Tuning a nanobody against AlpA

Our target is the CP4-57 regulatory protein AlpA from Comamonas.

The target sequence: MHSSKVDPVLAQFDRLPDSAHIRLHTVTKLFGVSKPTIYRWVRDQKFPAPKHFSNRVSSWNVGELRIALGMPSSH

The starting nanobody, numbered sequentially along its chain: QVQLVESGGGLVQAGGSLRLSCAASGSTYRIYRMGWYRQAPGKQRELVAVIFRIGLTAYADSVEGRSTISSDNAKNTVYLQLSSLKPEDTAVYYCNANAYGGGGGGYGYKYWGQGTQVTVSS

Computed backbone of the complex, before any changes:
Amino acid sequence: MHSSKVDPVLAQFDRLPDSAHIRLHTVTKLFGVSKPTIYRWVRDQKFPAPKHFSNRVSSWNVGELRIALGMPSSH
Amino acid sequence: QVQLVESGGGLVQAGGSLRLSCAASGSTYRIYRMGWYRQAPGKQRELVAVIFRIGLTAYADSVEGRSTISSDNAKNTVYLQLSSLKPEDTAVYYCNANAYGGGGGGYGYKYWGQGTQVTVSS
């Protein structure tokens, strides 16, 4: 019996508008990869670049992340 | 629902190569991430490699440089090429898929295959 489990990170992410931003920790959980991997992808221009706000806060646009995940547009 | 079927496992000598395949099938959903995990006896399951629908990949340090993950998105199939195999690579290899919007809209789902044994002899 295969269990289909709701992923809390994906459930929370799905409720955000495309204009929202999330931080690195959430990005790593969303993609299931390490922080160095995220940075490597950004360096290689294969992943959306973060936006930098005051006080060295870096975050990623949710709409761009949805494109990077290949999510259906109807969500 | 998604079903995952792994193939390509077997017995190989150290230094050899294998290609694992994982075919996804099922009802309406969108898989955005597929990957391979492995579990040796008495060990925790660990990530080996992952590929996203858009082509991003990541590898565990233990296999980086001697593994390649690739996909055929039209067939919902991923492949893991392992080379320079070591006895430490002996494990059951599991295919995993993450899908968005699995019939319920807004929910993420994870699916697992049954596993395929890879045994590397010295």

Every structure and binding outcome here is a computed prediction, with no experimental measurement behind it.

We begin with Tyr32Leu/Phe52Ser, and predicted binding worsens. In the starting binder, Tyr32 in CDR1 rests against the target's Leu10 and Leu69, while Phe52 in CDR2 meets its Phe31, Trp41 and Leu69. The variant cannot be placed reliably on the target. Removing two aromatic rings from a hydrophobic surface is a plausible cause, though we cannot divide the blame between them.

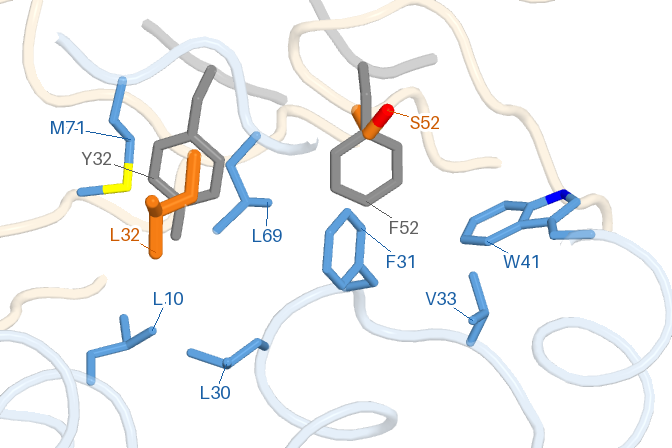
Tyr32Leu/Phe52Ser near the target's Leu10, Phe31, Trp41 and Leu69, with old side chains in gray, new ones in orange and target residues in blue. Throughout, dashed lines are the polar contacts of just the one model drawn; a bond that most other predictions lack is treated as absent in the text.

By the model's reckoning, the Ala58Trp variant is a far weaker binder than the parent sequence, our best design so far. Ala58 in CDR2 sets its methyl group against the target's Trp41. With tryptophan there, no convincing complex emerges, which suggests that the large ring has no room.

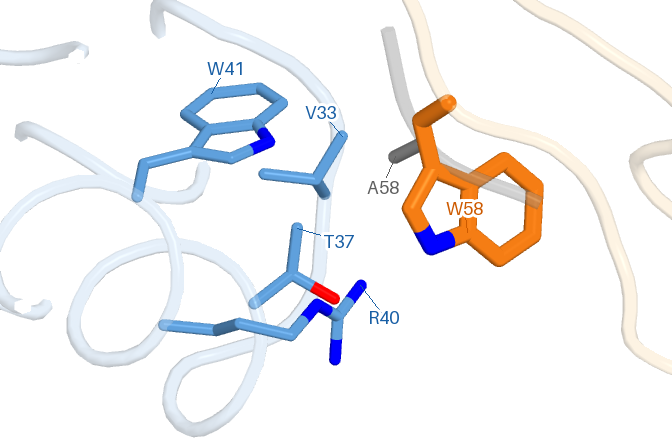
Ala58Trp beside the target's Val33, Thr37, Arg40 and Trp41.

The prediction for Ile54Thr is that it makes the nanobody bind better. Isoleucine at this CDR2 position simply leans on the target's Ala68. Threonine keeps that contact, adds one with Leu69, and forms a hydrogen bond to the Ala68 backbone. It is branched like isoleucine but carries a hydroxyl, so it can probably serve both the nonpolar side chains and the polar backbone at this helix end. This variant becomes the parent sequence.

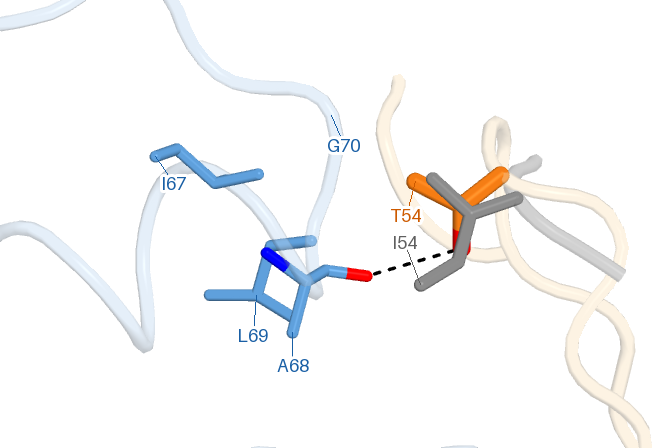
Ile54Thr beside the target's Ile67, Ala68, Leu69 and Gly70.

Carrying Val50Met/Arg53Tyr, the binder is expected to attach about as firmly as before. Both changes are in CDR2. Val50 only grazes the target's Val33, and the longer methionine makes proper contact with it. Arg53 brushes the target's Leu69 and Gly70, and tyrosine brushes only Gly70. Meanwhile, the binder's Ala58 loses its hold on Trp41. Gain and loss may cancel, and we keep neither change.

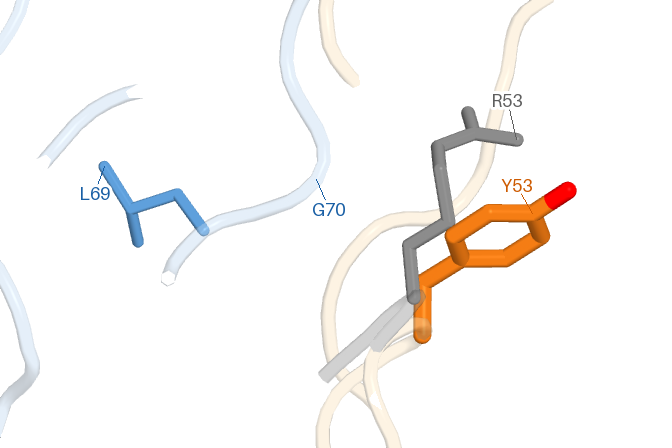
Arg53Tyr near the target's Leu69 and Gly70.

If we apply Thr57Ile/Tyr100Phe, predicted binding goes up. Position 57 in CDR2 hydrogen-bonds to the target's Trp41 through its backbone, and isoleucine does so just as threonine did. In CDR3, Tyr100 touches the target's Pro72, whereas phenylalanine lies against Leu10, Leu69, Gly70 and Met71. The binder's Leu56 also picks up the target's Phe31. Shedding the hydroxyl may let the ring settle into nonpolar surroundings, but the changes arrive together, so neither can claim the credit alone. Both join the parent sequence.

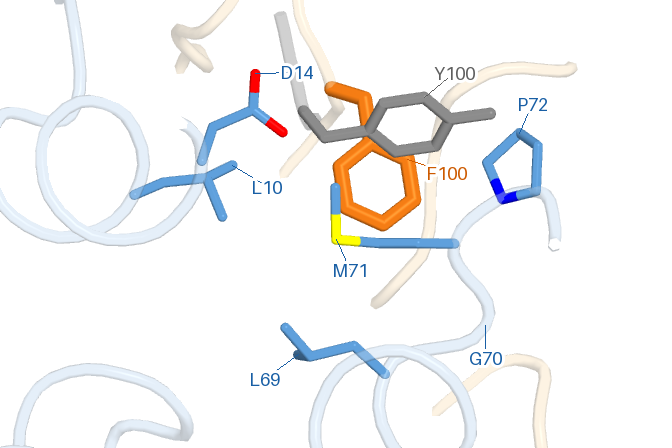
Tyr100Phe among the target's Leu10, Leu69, Gly70, Met71 and Pro72.

Binding with Arg33Phe worsens sharply in the model. Arg33 in CDR1 reaches out to make a hydrogen bond with the backbone of the target's Phe31. A phenyl ring has no donor to offer, and the variant finds no dependable binding position. We can infer that this polar link helps seat the nanobody.

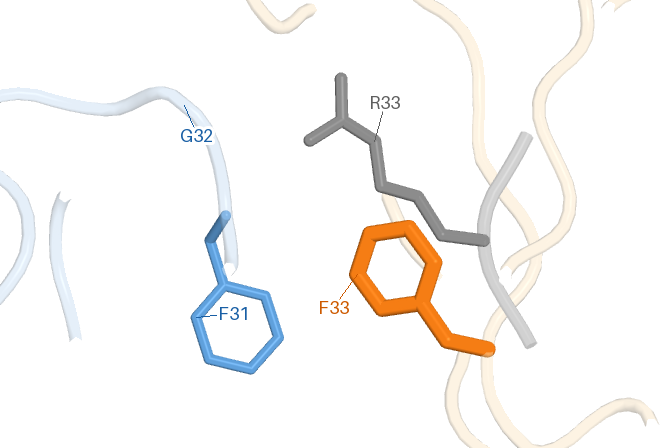
Arg33Phe beside the target's Phe31 and Gly32.

As the model sees it, the Gly105Asp variant is about as good a binder as the parent sequence. Gly105 in CDR3 skims the target's Asp14, and aspartate makes no lasting contact at all. Further along the loop, the binder's Gly108 gains a backbone hydrogen bond with the target's Val6, and Lys110 takes over from Tyr109 in touching that valine. The new charge seems to stay clear of the interface, and we leave it behind.

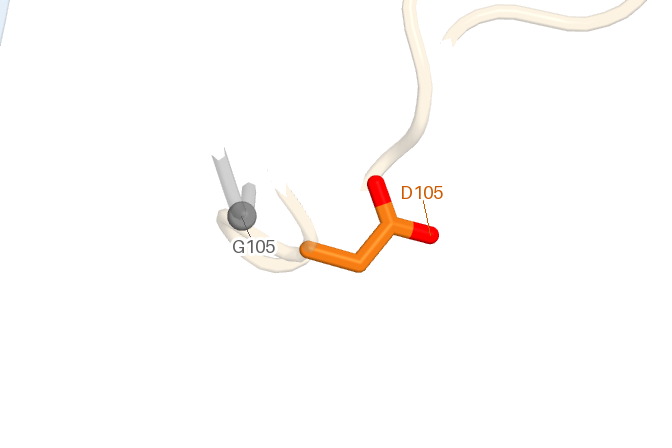
Gly105Asp, with no target residue close enough to be drawn.

The forecast for Ala58Ile is much poorer binding. In the current parent sequence, Ala58 sits in light contact with the target's Val33, Thr37 and Trp41. We might expect a larger hydrophobic group to fill that space, but the model cannot settle on a complex. Taken with the tryptophan result, this suggests a gap with room for only a small side chain.

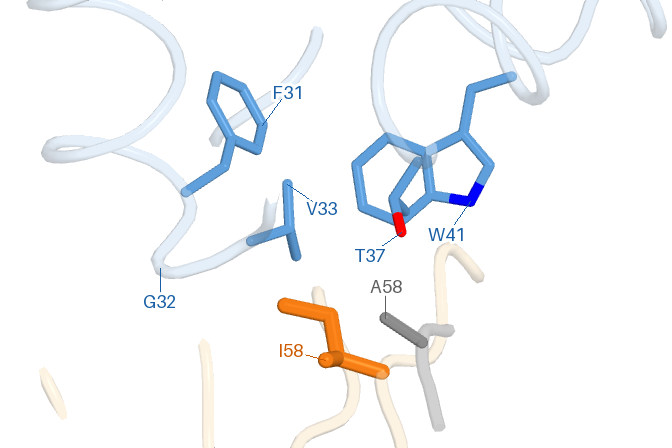
Ala58Ile near the target's Val33, Thr37 and Trp41.

With Arg33Thr, the binder is expected to attach far less firmly. The arginine's hydrogen bond to the target's Phe31 backbone disappears, and threonine keeps no stable contact. Threonine can donate a hydrogen bond, but it is probably too short to deliver one here.

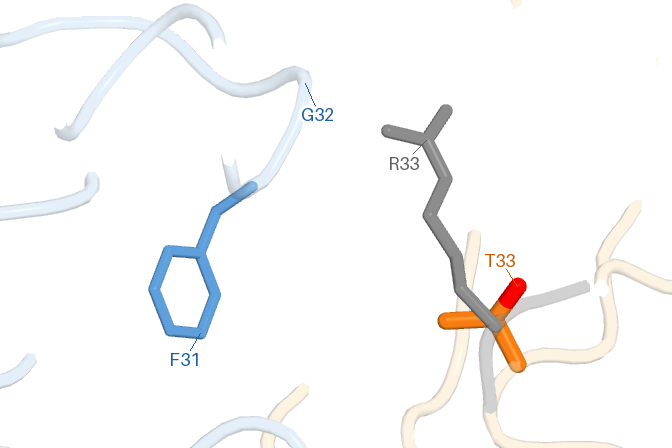
Arg33Thr near the target's Phe31 and Gly32.

If we make Arg33His/Tyr109Asn, computed binding goes down steeply. Histidine only brushes the target's Phe31, without the hydrogen bond. In CDR3, Tyr109 rests on the target's Val6, and asparagine lets go. The binder's Phe52 also loses Trp41, and its Tyr107 loses Ala11. The earlier replacements of Arg33 make that position the likelier culprit, although the asparagine may contribute.

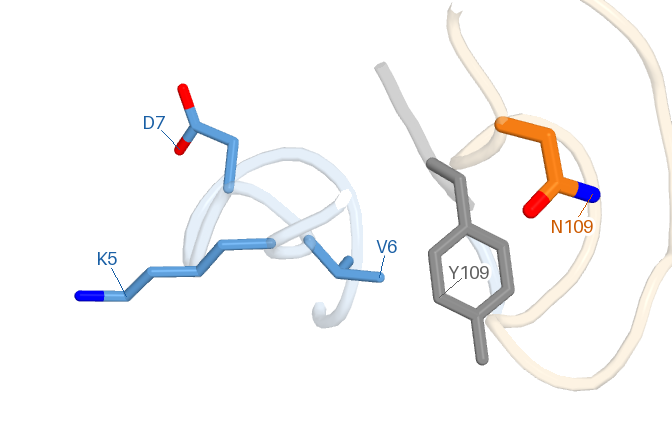
Tyr109Asn near the target's Lys5, Val6 and Asp7.

Predicted binding with Phe52Gly/Gly106Asn worsens greatly. Glycine strips away the ring that meets the target's Phe31, Trp41 and Leu69, while asparagine adds bulk in CDR3 where Gly106 just skims its Ala11 and Asp14. No trustworthy complex results. Both variants lacking Phe52 fare poorly, which points toward that ring, but each carries a second change.

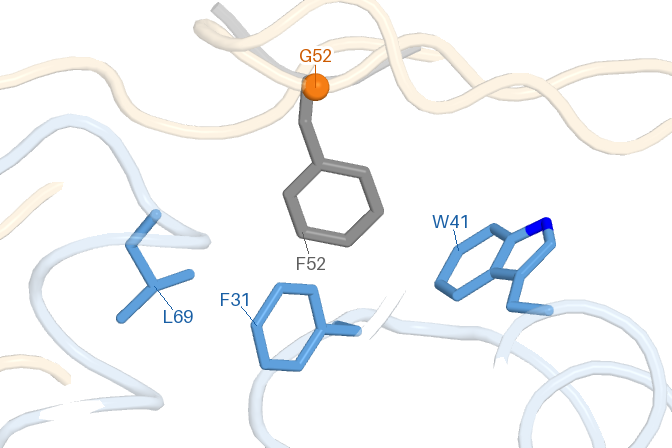
Phe52Gly beside the target's Phe31, Trp41 and Leu69.

By the model's estimate, the Thr54Ile variant is a far weaker binder than the parent sequence. Restoring isoleucine preserves the contact with the target's Ala68 but removes the hydrogen bond to its backbone. The binder's Leu56 also slips off Phe31, and a new salt bridge from its Lys110 to the target's Asp7 does not compensate. We have now seen this swap in both directions, and both support a role for the hydroxyl.

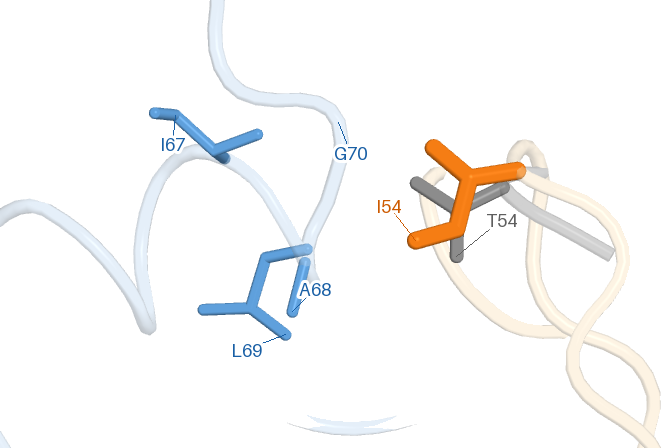
Thr54Ile next to the target's Ile67, Ala68, Leu69 and Gly70.

The prediction for Gly106Ala is that it makes the nanobody bind better. Where glycine hardly reaches the target's Ala11 and Asp14, alanine nestles against Phe13 and hydrogen-bonds to Asp14 through its own backbone. The neighboring binder residue Tyr107 gains contacts with the target's Lys5, Asp7 and Pro8, while Tyr109 leaves Val6. The methyl group offers a little hydrophobic surface and may also steady this glycine-rich loop. We carry the change forward.

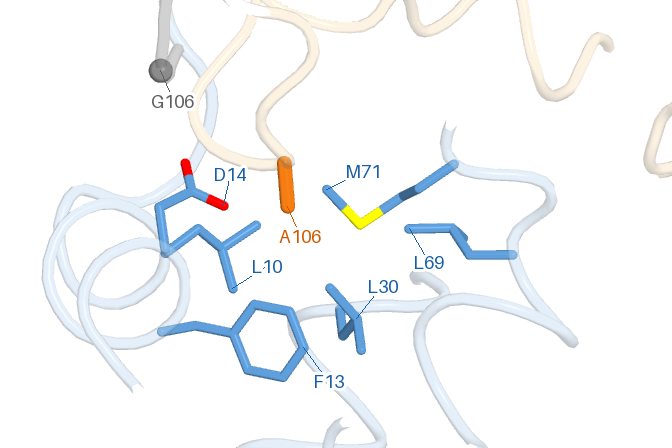
Gly106Ala near the target's Leu10, Phe13 and Asp14, with the old binder laid onto the new pose.

Carrying Phe100Lys, the binder is expected to hold on much less firmly. Phenylalanine now spans the target's Leu69, Gly70, Met71 and Pro72, and lysine keeps only Met71. The binder's Ala106 loses both Phe13 and Asp14, and its Tyr107 loses Lys5. New contacts, from Tyr32 to the target's Met71, Tyr107 to Asp14 and Tyr109 to Val6, do not make up the difference. A flexible, charged chain seems a poor substitute for a ring on this nonpolar stretch.

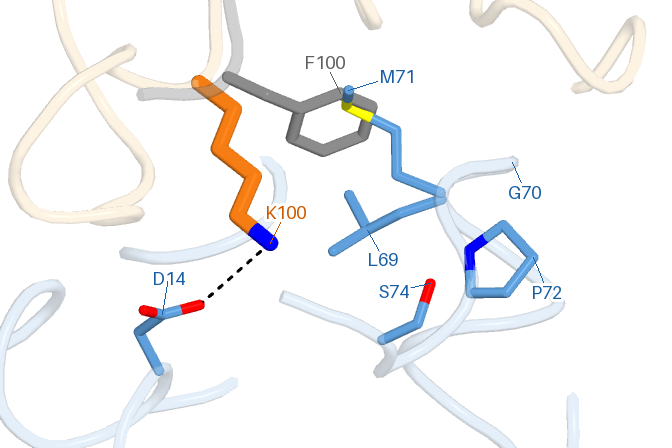
Phe100Lys near the target's Leu69, Gly70, Met71 and Pro72.

If Ile57Asp is applied, predicted binding goes down. The backbone hydrogen bond to the target's Trp41 survives, and the binder's Tyr109 even gains a hydrogen bond to Lys5, so the contacts do not explain the decline. Aspartate may suit the local strand shape less well than branched threonine or isoleucine, but that is conjecture.

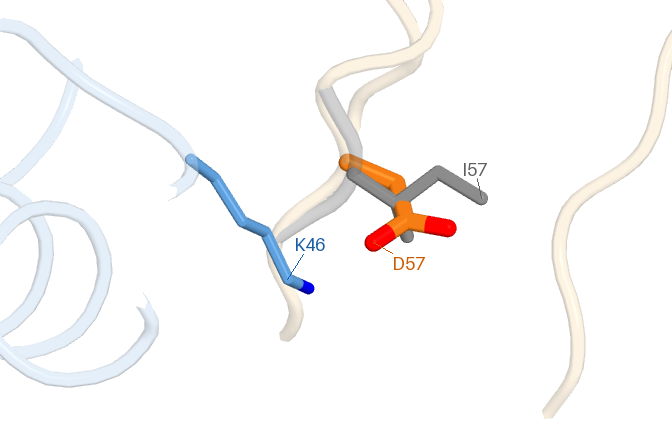
Ile57Asp near the target's Lys46.

Binding with Tyr109Glu holds roughly level in the model. Tyrosine lies along the target's Lys5, and glutamate keeps that contact while adding a salt bridge. An exposed ion pair often earns little, because both charges already interact well with water, and that may be the case here. The parent sequence stays as it is.

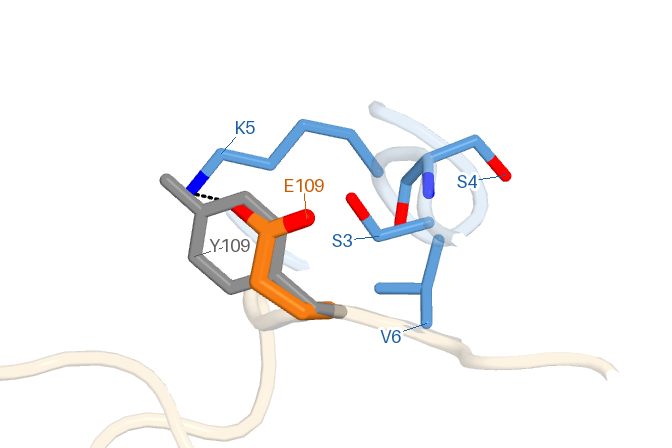
Tyr109Glu beside the target's Ser3, Ser4, Lys5 and Val6.

The best design overall therefore carries Ile54Thr/Thr57Ile/Tyr100Phe/Gly106Ala. It is predicted to bind far better than the starting nanobody, and the model is confident of its interface.

Its sequence: QVQLVESGGGLVQAGGSLRLSCAASGSTYRIYRMGWYRQAPGKQRELVAVIFRTGLIAYADSVEGRSTISSDNAKNTVYLQLSSLKPEDTAVYYCNANAFGGGGGAYGYKYWGQGTQVTVSS

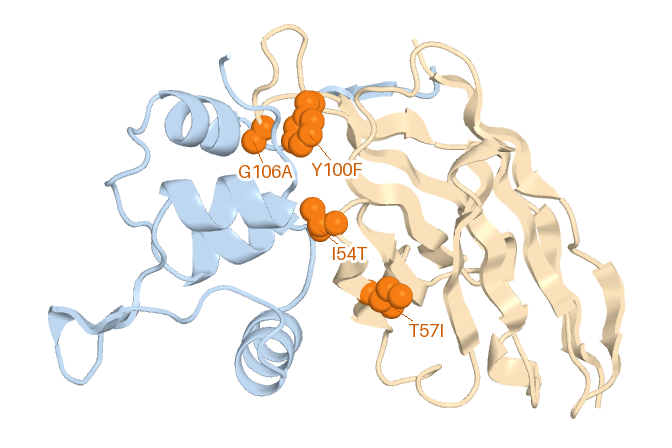
The whole final complex, with the target in pale blue, the binder in pale orange and the side chains that differ from the start as orange spheres.

So what does AlpA want from a binder? The predictions favor hydrophobic cover for the target's Phe31, Trp41 and Leu69, supplied by the binder's Phe52 with help from Tyr32 and Leu56, and an aromatic ring at binder position 100 for the stretch from Leu69 to Pro72. They also favor well-placed hydrogen bonds to the target's backbone: a long donor, Arg33, for Phe31 and Gly32, and a short hydroxyl, Thr54, for Ala68. Binder position 57 reaches Trp41 through its backbone, and the best design has isoleucine there.

Small side chains are favored at binder positions 58 and 106, where alanine fits against the target's Trp41 and Phe13 respectively. Beyond Ala106, the binder's Tyr107 through Trp112 run along the target's N-terminal segment, held by backbone hydrogen bonds and broad contact from Tyr107. In the framework, the binder's Asp61 pairs with the target's Arg40, though no variant tests that bridge.

The predictions argue against bulk at binder position 58, lysine at 100, aspartate at 57, and giving up Arg33, Thr54 or, less certainly, Phe52. Acidic residues at 105 and 109 are tolerated but bring no predicted gain. Above all, the model favors keeping the hydrophobic center covered and its backbone hydrogen bonds intact, with side chains sized to the space available.